Recognition of an Oxalobacteraceae GTPase by a helical minibinder

The target was a GTPase from Oxalobacteraceae, or possibly a single domain of that protein.

Target sequence: MTLTTLVSGARASTREAAIHAAIEADLAAQGSLQSTALILEGLSDGKFESTMPPGLDIKRIAPGCFCCIGNLTLRVTLNRILRKPPARLYISIADSTHLPQISAFLSSAPYDTLLELTPDLGCAA

Starting binder, 82 residues: DDEEEEDLDLYLTFIKKNKDDILEVIDEEDDPEILIEMEEQLEKIKNKILKNKKLSSKQRYYIQDLFDKFLRRIRKKLEELA

A model of the two together, with the target as the first chain:
């Protein structure tokens, strides 16, 4: 089972800062970093990846791909990640109005037996 | 303008980097309703990318050819499942 957290907010930098804080909190609580993957909607600014602990599996998805392509992009990315299931997964989503649809998708077969959704991280606007 | 161009570049980059994985997802999918949805969404993505007026004729042809490969694979899979 992969613990999965959806992170939403209008600005990519804010969502990515929330993910960084969550990873640091997990590291502090557990004393070590479990295998962790990130699916990030939006363009890289180059700084986020350099500030993260080494060994993270980071995937970027084009803006707007979560709602417009029948989840094909998310499915491709999830399937690649789940070939070697991480203990933790964060999914960064620009538009919070998509959260119910994405949550329902991740709670449906086949992902319902692979992923366990945790409470969402909402970022201040 | 700049944001739209960056979005289109990311779409194209994703498609180029993941073409084999996209074909694998299509090949592994056995639900015809999902395959029809994939077909519809791939056409939408193709059309969105082709709206970029800065694309050369060579790039347009490559993009059309690549998406036709995905669409033909989906249609073949739908025939096999019928």
């Amino acid at each position: 089972m992969t613990l999965t957290t959806l992170v939403s907010g209008a600005r990519a930098s804010t969502r990515e800062a929330a993910i960084h804080a969550a990873i640091e909190a997990d590291l502090a609580a557990q004393g070590s970093l479990q295998s962790t993957a990130l699916i990030l909607e939006g363009l890289s600014d180059g700084k986020f990846e350099s500030t993260m602990p080494p060994g993270l599996d980071i995937k970027r998805i084009a803006p707007g791909c979560f709602c417009c392509i029948g989840n094909l992009t998310l499915r491709v990315t999830l399937n690649r990640i789940l070939r070697k299931p991480p203990a933790r997964l964060y999914i960064s989503i620009a538009d919070s109005t998509h959260l119910p649809q994405i949550s329902a998708f991740l709670s449906s077969a086949p992902y319902d037996t692979l992923l366990e959704l945790t409470p969402d991280l909402g970022c201040a606007a | 303008d700049d944001e739209e161009e960056e979005d289109l570049d990311l779409y194209l980059t994703f498609i180029k980097k993941n073409k084999d994985d996209i074909l694998e997802v299509i090949d592994e999918e056995d639900d015809p309703e999902i395959l029809i949805e994939m077909e519809e969404q791939l056409e939408k993505i193709k059309n969105k990318i082709l709206k970029n007026k800065k694309l050369s004729s060579k790039q347009r042809y490559y993009i059309q050819d690549l998406f036709d490969k995905f669409l033909r694979r989906i249609r073949k899979k739908l025939e096999e499942l019928a």

The site combined a helical face, carrying nonpolar L72 and V76 alongside T73, R75, R80 and R83, with loops containing L43, A62, P63 and the stretch from C65 to G70. The binder's first helix ran from the target's L43 to its arginines, while the second met C68, I69 and L72. All structures and binding effects described here were computed, and none was measured. Each variant was made from the current lead, initially the starting binder, and compared with it.

The first variant, E to F at position 6 with V to F at position 25, was predicted to be deleterious. In the first helix, E6 had rested against the target's L43, and V25 against L72 and V76. The variant could not be placed confidently on the target. A phenyl ring may have been too large for the space valine filled, but the two effects could not be separated.

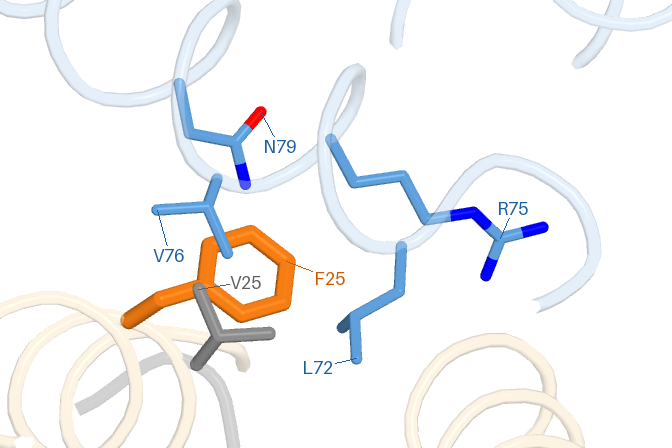
V to F at binder position 25 near target L72, R75, V76 and N79, with the old side chain gray, the new one orange and target residues blue. In every panel, a dashed line is a polar contact in that particular model; the discussion ignores those that don't recur across predictions.

Changing F to M at position 14 was computed to be unfavorable. The ring of F14, in the first helix, had lain on the target's T73 and V76, and with methionine no reliable pose emerged. Since both residues are hydrophobic, the result suggested that the broad, rigid shape of the ring mattered.

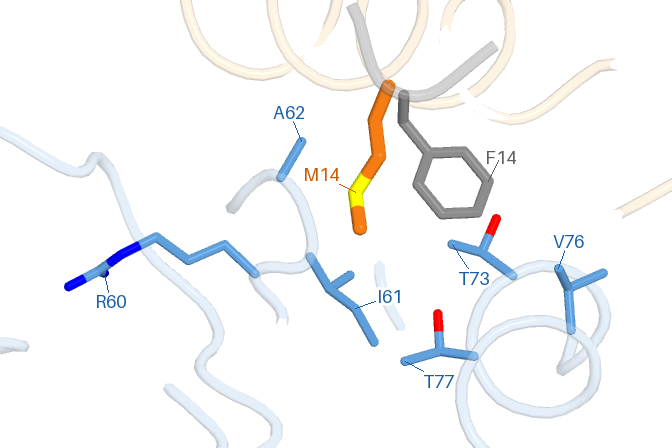
F to M at binder position 14, with target A62, T73, V76 and T77.

A variant with F to N at position 14 and N to Q at position 18 scored below the current lead. N18, a turn beyond F14, had touched the target's V76 and hydrogen-bonded to R80. The new binding mode was uncertain. Replacing the ring with a small polar group and lengthening the neighboring amide could each have disturbed the fit.

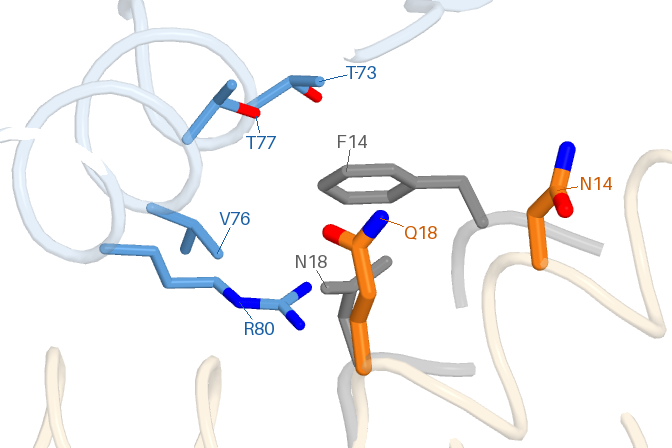
F to N at position 14 and N to Q at position 18, overlaid on the earlier pose beside target T73, V76, T77 and R80.

Combining L to V at position 10 with F to M at position 14 was expected to give a weaker binder. L10, in the first helix, had reached the target's L43 and A62, which the shorter valine might not do. No dependable pose was found, but that had also happened with methionine alone, leaving the effect of valine unknown.

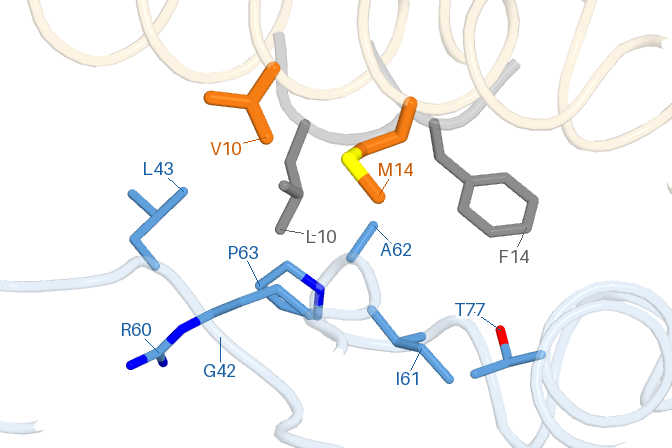
L to V at position 10 and F to M at position 14, overlaid on the earlier pose near target L43, R60, A62, P63 and T77.

The pair E to M at position 24 and L to M at position 42 was predicted to be neutral and was not kept. E24 had only grazed the target's R83, and M24 made no lasting contact. In the second helix, M42 lay against the target's I69 where leucine had met L72, and the binder's M38 shifted the same way. One hydrophobic contact apparently stood in for another.

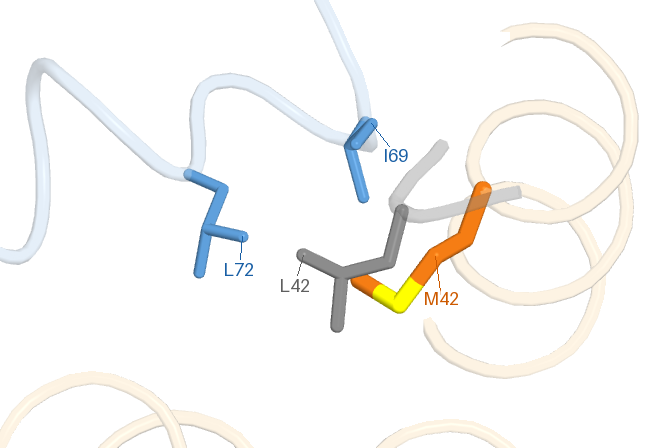
L to M at binder position 42, with target I69 and L72.

When E to M at position 24 came with L to Y at position 42, the pair was predicted to diminish binding. The variant had no well-defined pose. Because M24 had been tolerated in the previous variant, suspicion fell on tyrosine, whose large ring and hydroxyl may not have fitted where leucine met the target's L72.

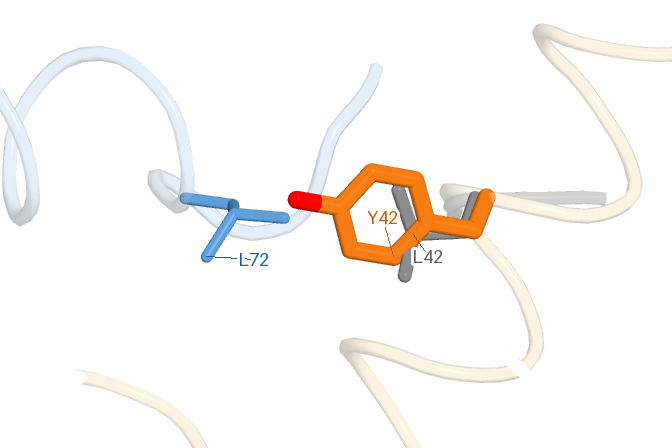
L to Y at binder position 42, overlaid on the earlier pose beside target L72.

Substituting F to Q at position 14 and D to W at position 21 was computed to be unfavorable. D21, in the first helix, had formed salt bridges with the target's R80 and R83. The variant, whose placement was unreliable, lacked both that charge and the ring at 14, and either loss could have been responsible.

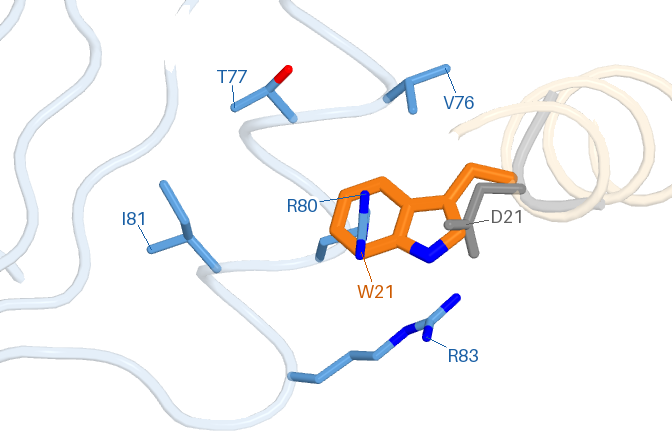
D to W at binder position 21, overlaid on the earlier pose near target V76, R80 and R83.

On its own, D to E at position 21 scored level with the current lead, which stayed in place. The longer acid kept the salt bridge to the target's R83, gave up the one to R80 and touched V76, while the binder's M38 lost contact with L72. Retaining the negative charge probably made this rearrangement tolerable.

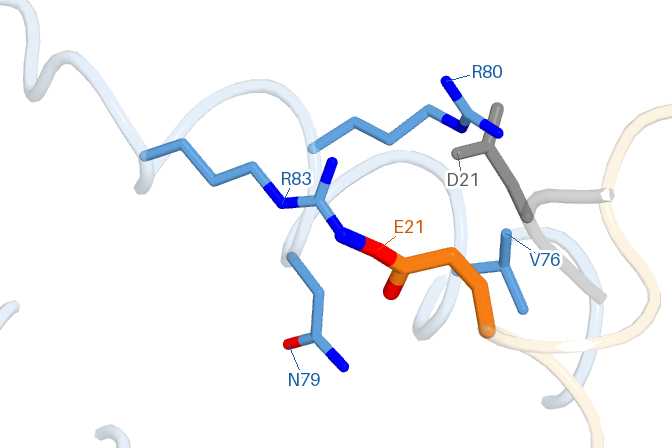
D to E at binder position 21, with target V76, N79, R80 and R83.

The next variant, E to K at position 24 with M to E at position 38, was predicted to be neutral and was set aside. K24 found no steady partner. M38, in the second helix, had touched the target's L72, and E38 kept that contact while adding G70 and a salt bridge to R75. The cost of stripping water from a carboxylate may have offset these gains.

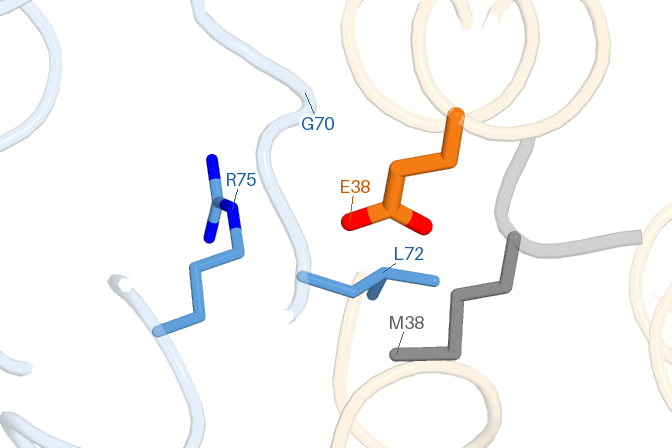
M to E at binder position 38, with target G70, L72 and R75.

Changing E to S at position 37 was predicted to be beneficial, and this variant became the current lead. The glutamate, in the second helix, had scarcely reached the target's G70. Serine sat against I69 and hydrogen-bonded to the backbone of I69 and G70. A short hydroxyl side chain plausibly suited the exposed loop backbone better than a long, charged one.

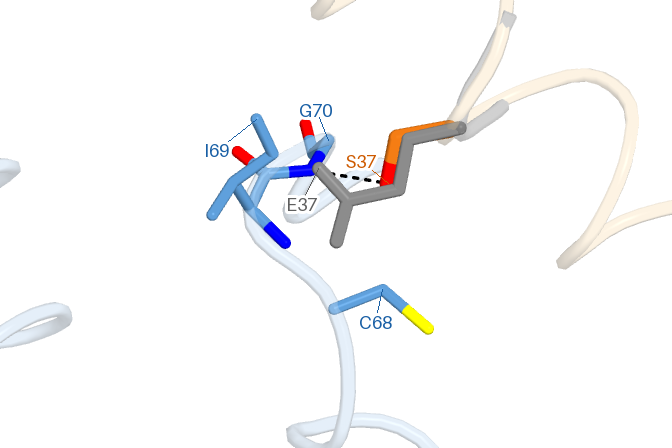
E to S at binder position 37 beside target C68, I69 and G70, with the old binder overlaid on the new pose.

With M to Q at position 38 and Q to K at position 41, the design was expected to be a much weaker binder. In the current lead, M38 touched the target's G70, L72 and R75, and Q41 hydrogen-bonded to the backbone of C65 and L72. Q38 retained only L72, while K41 bonded to the backbone of C67 and lay against C68 and I69. The binder's Y11 also lost its hold on A62 and P63, and S37 its packing on I69. Lysine cannot accept hydrogen bonds as glutamine does, which may have contributed, although neither substitution was tested alone.

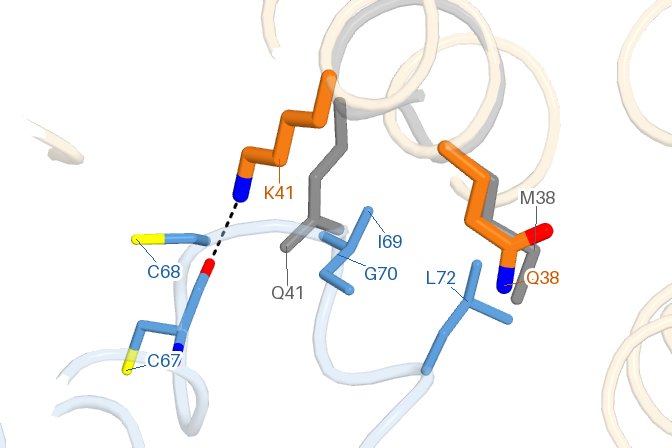
M to Q at position 38 and Q to K at position 41 near target C67, C68, I69, G70 and L72, with the old binder overlaid on the new pose.

Two conservative substitutions in the second helix, I to V at position 34 and L to I at position 42, together scored below the current lead. Position 34 remained marginal, and I42 still met the target's L72. However, the binder's Y11, S37 and Q41 lost hydrogen bonds to the backbone of P63, G70 and C65, respectively. Small changes in shape may have shifted how the helices sat against the loop.

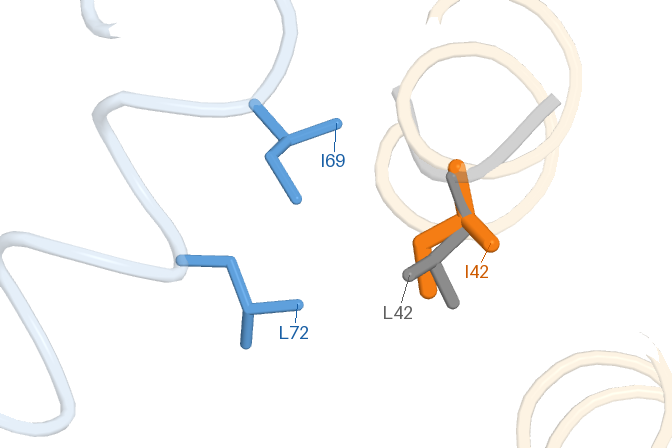
L to I at binder position 42 near target I69 and L72, with the old binder overlaid on the new pose.

The substitution M to Y at position 38 was predicted to boost binding and was carried forward. Tyrosine covered the target's G70 and L72, as methionine had, and hydrogen-bonded to R75, while the binder's Q41 gained a bond to the backbone of I69. A ring with a polar tip seemed to suit this boundary between nonpolar and charged surface. The gain came despite the binder losing its I22 contact with L72, its E29 salt bridge with R75 and its S37 bond to G70.

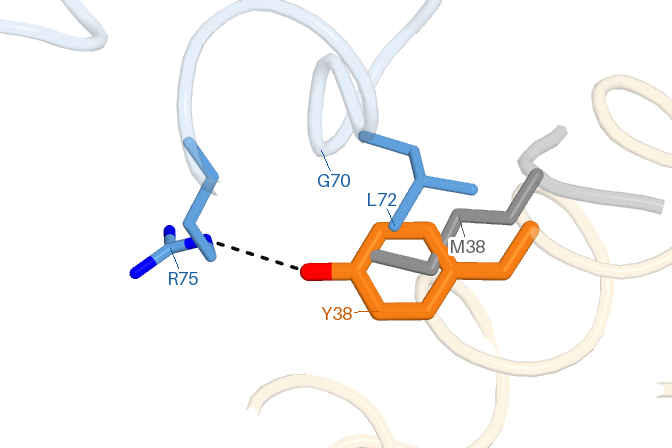
M to Y at binder position 38, with target G70, L72 and R75.

Introducing K to Y at position 17 with D to W at position 21 was computed to be strongly unfavorable. K17, in the first helix, had made a backbone hydrogen bond to the target's R80, next to the salt bridges of D21. No trustworthy pose remained. Lost charge pairing and crowding by two large rings were both plausible causes.

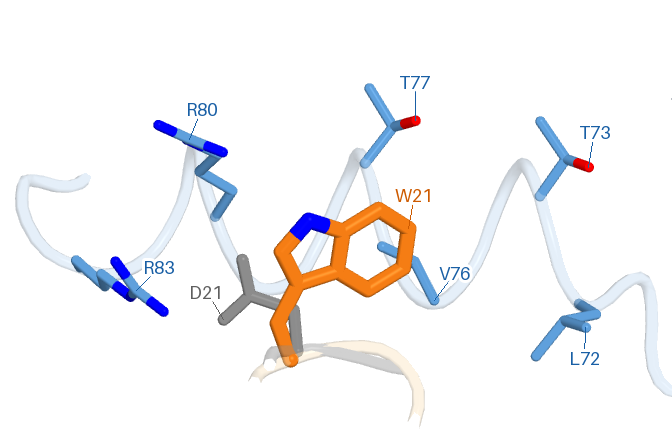
D to W at binder position 21, overlaid on the earlier pose near target V76, T77, R80 and R83.

The variant with D to V at position 7 and K to E at position 17 scored above the current lead and replaced it. In the first helix, D7 had touched only the target's P63, whereas V7 also reached L43, placing a hydrophobic group against hydrophobic partners. E17 kept the backbone bond to R80 and formed no salt bridge, though its charge may have suited the nearby arginines. Neither substitution could be credited alone.

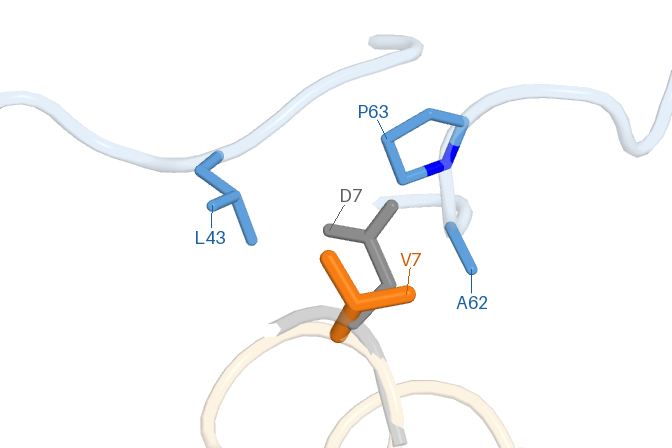
D to V at binder position 7, with target L43, A62 and P63.

Making F to L at position 14 and Y to Q at position 38 was predicted to be deleterious. L14 touched the target's T73 but no longer V76. Q38 stayed on G70 and L72, exchanging the hydrogen bond to R75 for one to the backbone of G70. The binder's Y11, E17 and S37 lost hydrogen bonds, and new contacts from Y11, I22 and E29 apparently did not compensate for these losses and the removal of both rings.

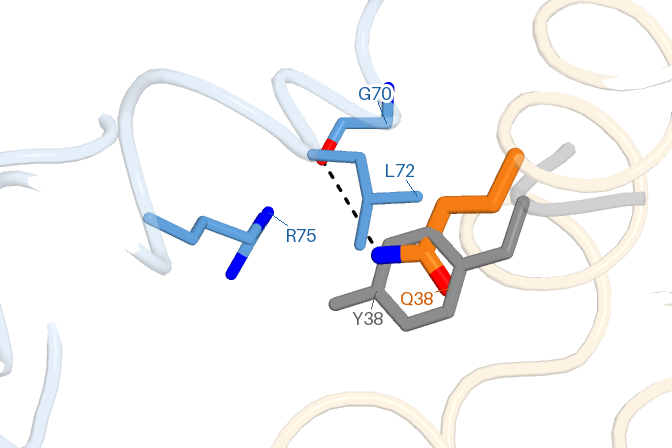
Y to Q at binder position 38, with target G70, L72 and R75.

The best design therefore carried V7, E17, S37 and Y38. It scored far above the starting binder, and its interface was predicted with confidence.

Final binder: DDEEEEVLDLYLTFIKENKDDILEVIDEEDDPEILISYEEQLEKIKNKILKNKKLSSKQRYYIQDLFDKFLRRIRKKLEELA

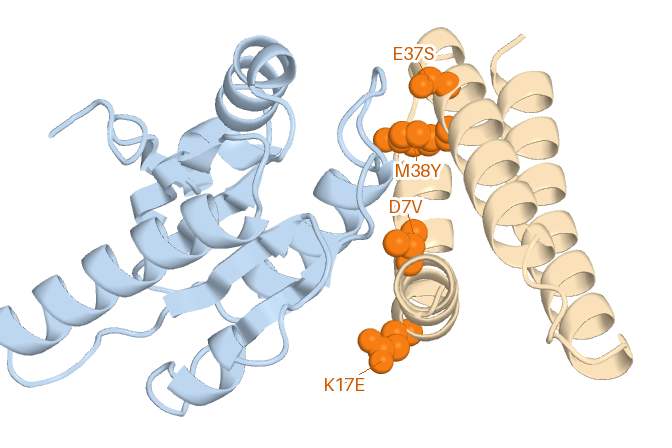
The final complex, with the target pale blue, the binder pale orange and the side chains that differ from the start as orange spheres.

For this target, the predictions favored a first helix with nonpolar V7 and L10 against the target's L43, A62 and P63, Y11 bonding to the P63 backbone, and F14 and V25 covering the helical face around V76. Toward the target's R80 and R83, they favored N18 and an acid at position 21, with E17 supported only in combination with V7. On the second helix, they favored serine at 37 and glutamine at 41 for the loop backbone, tyrosine at 38 between L72 and R75, and leucine or methionine at 42. Binder position 24 appeared to matter little.

The predictions argued most consistently against replacing F14. They also disfavored variants carrying bulky rings at positions 21, 25 or 42, glutamine at 38 or lysine at 41, although each of these was tested only alongside another substitution.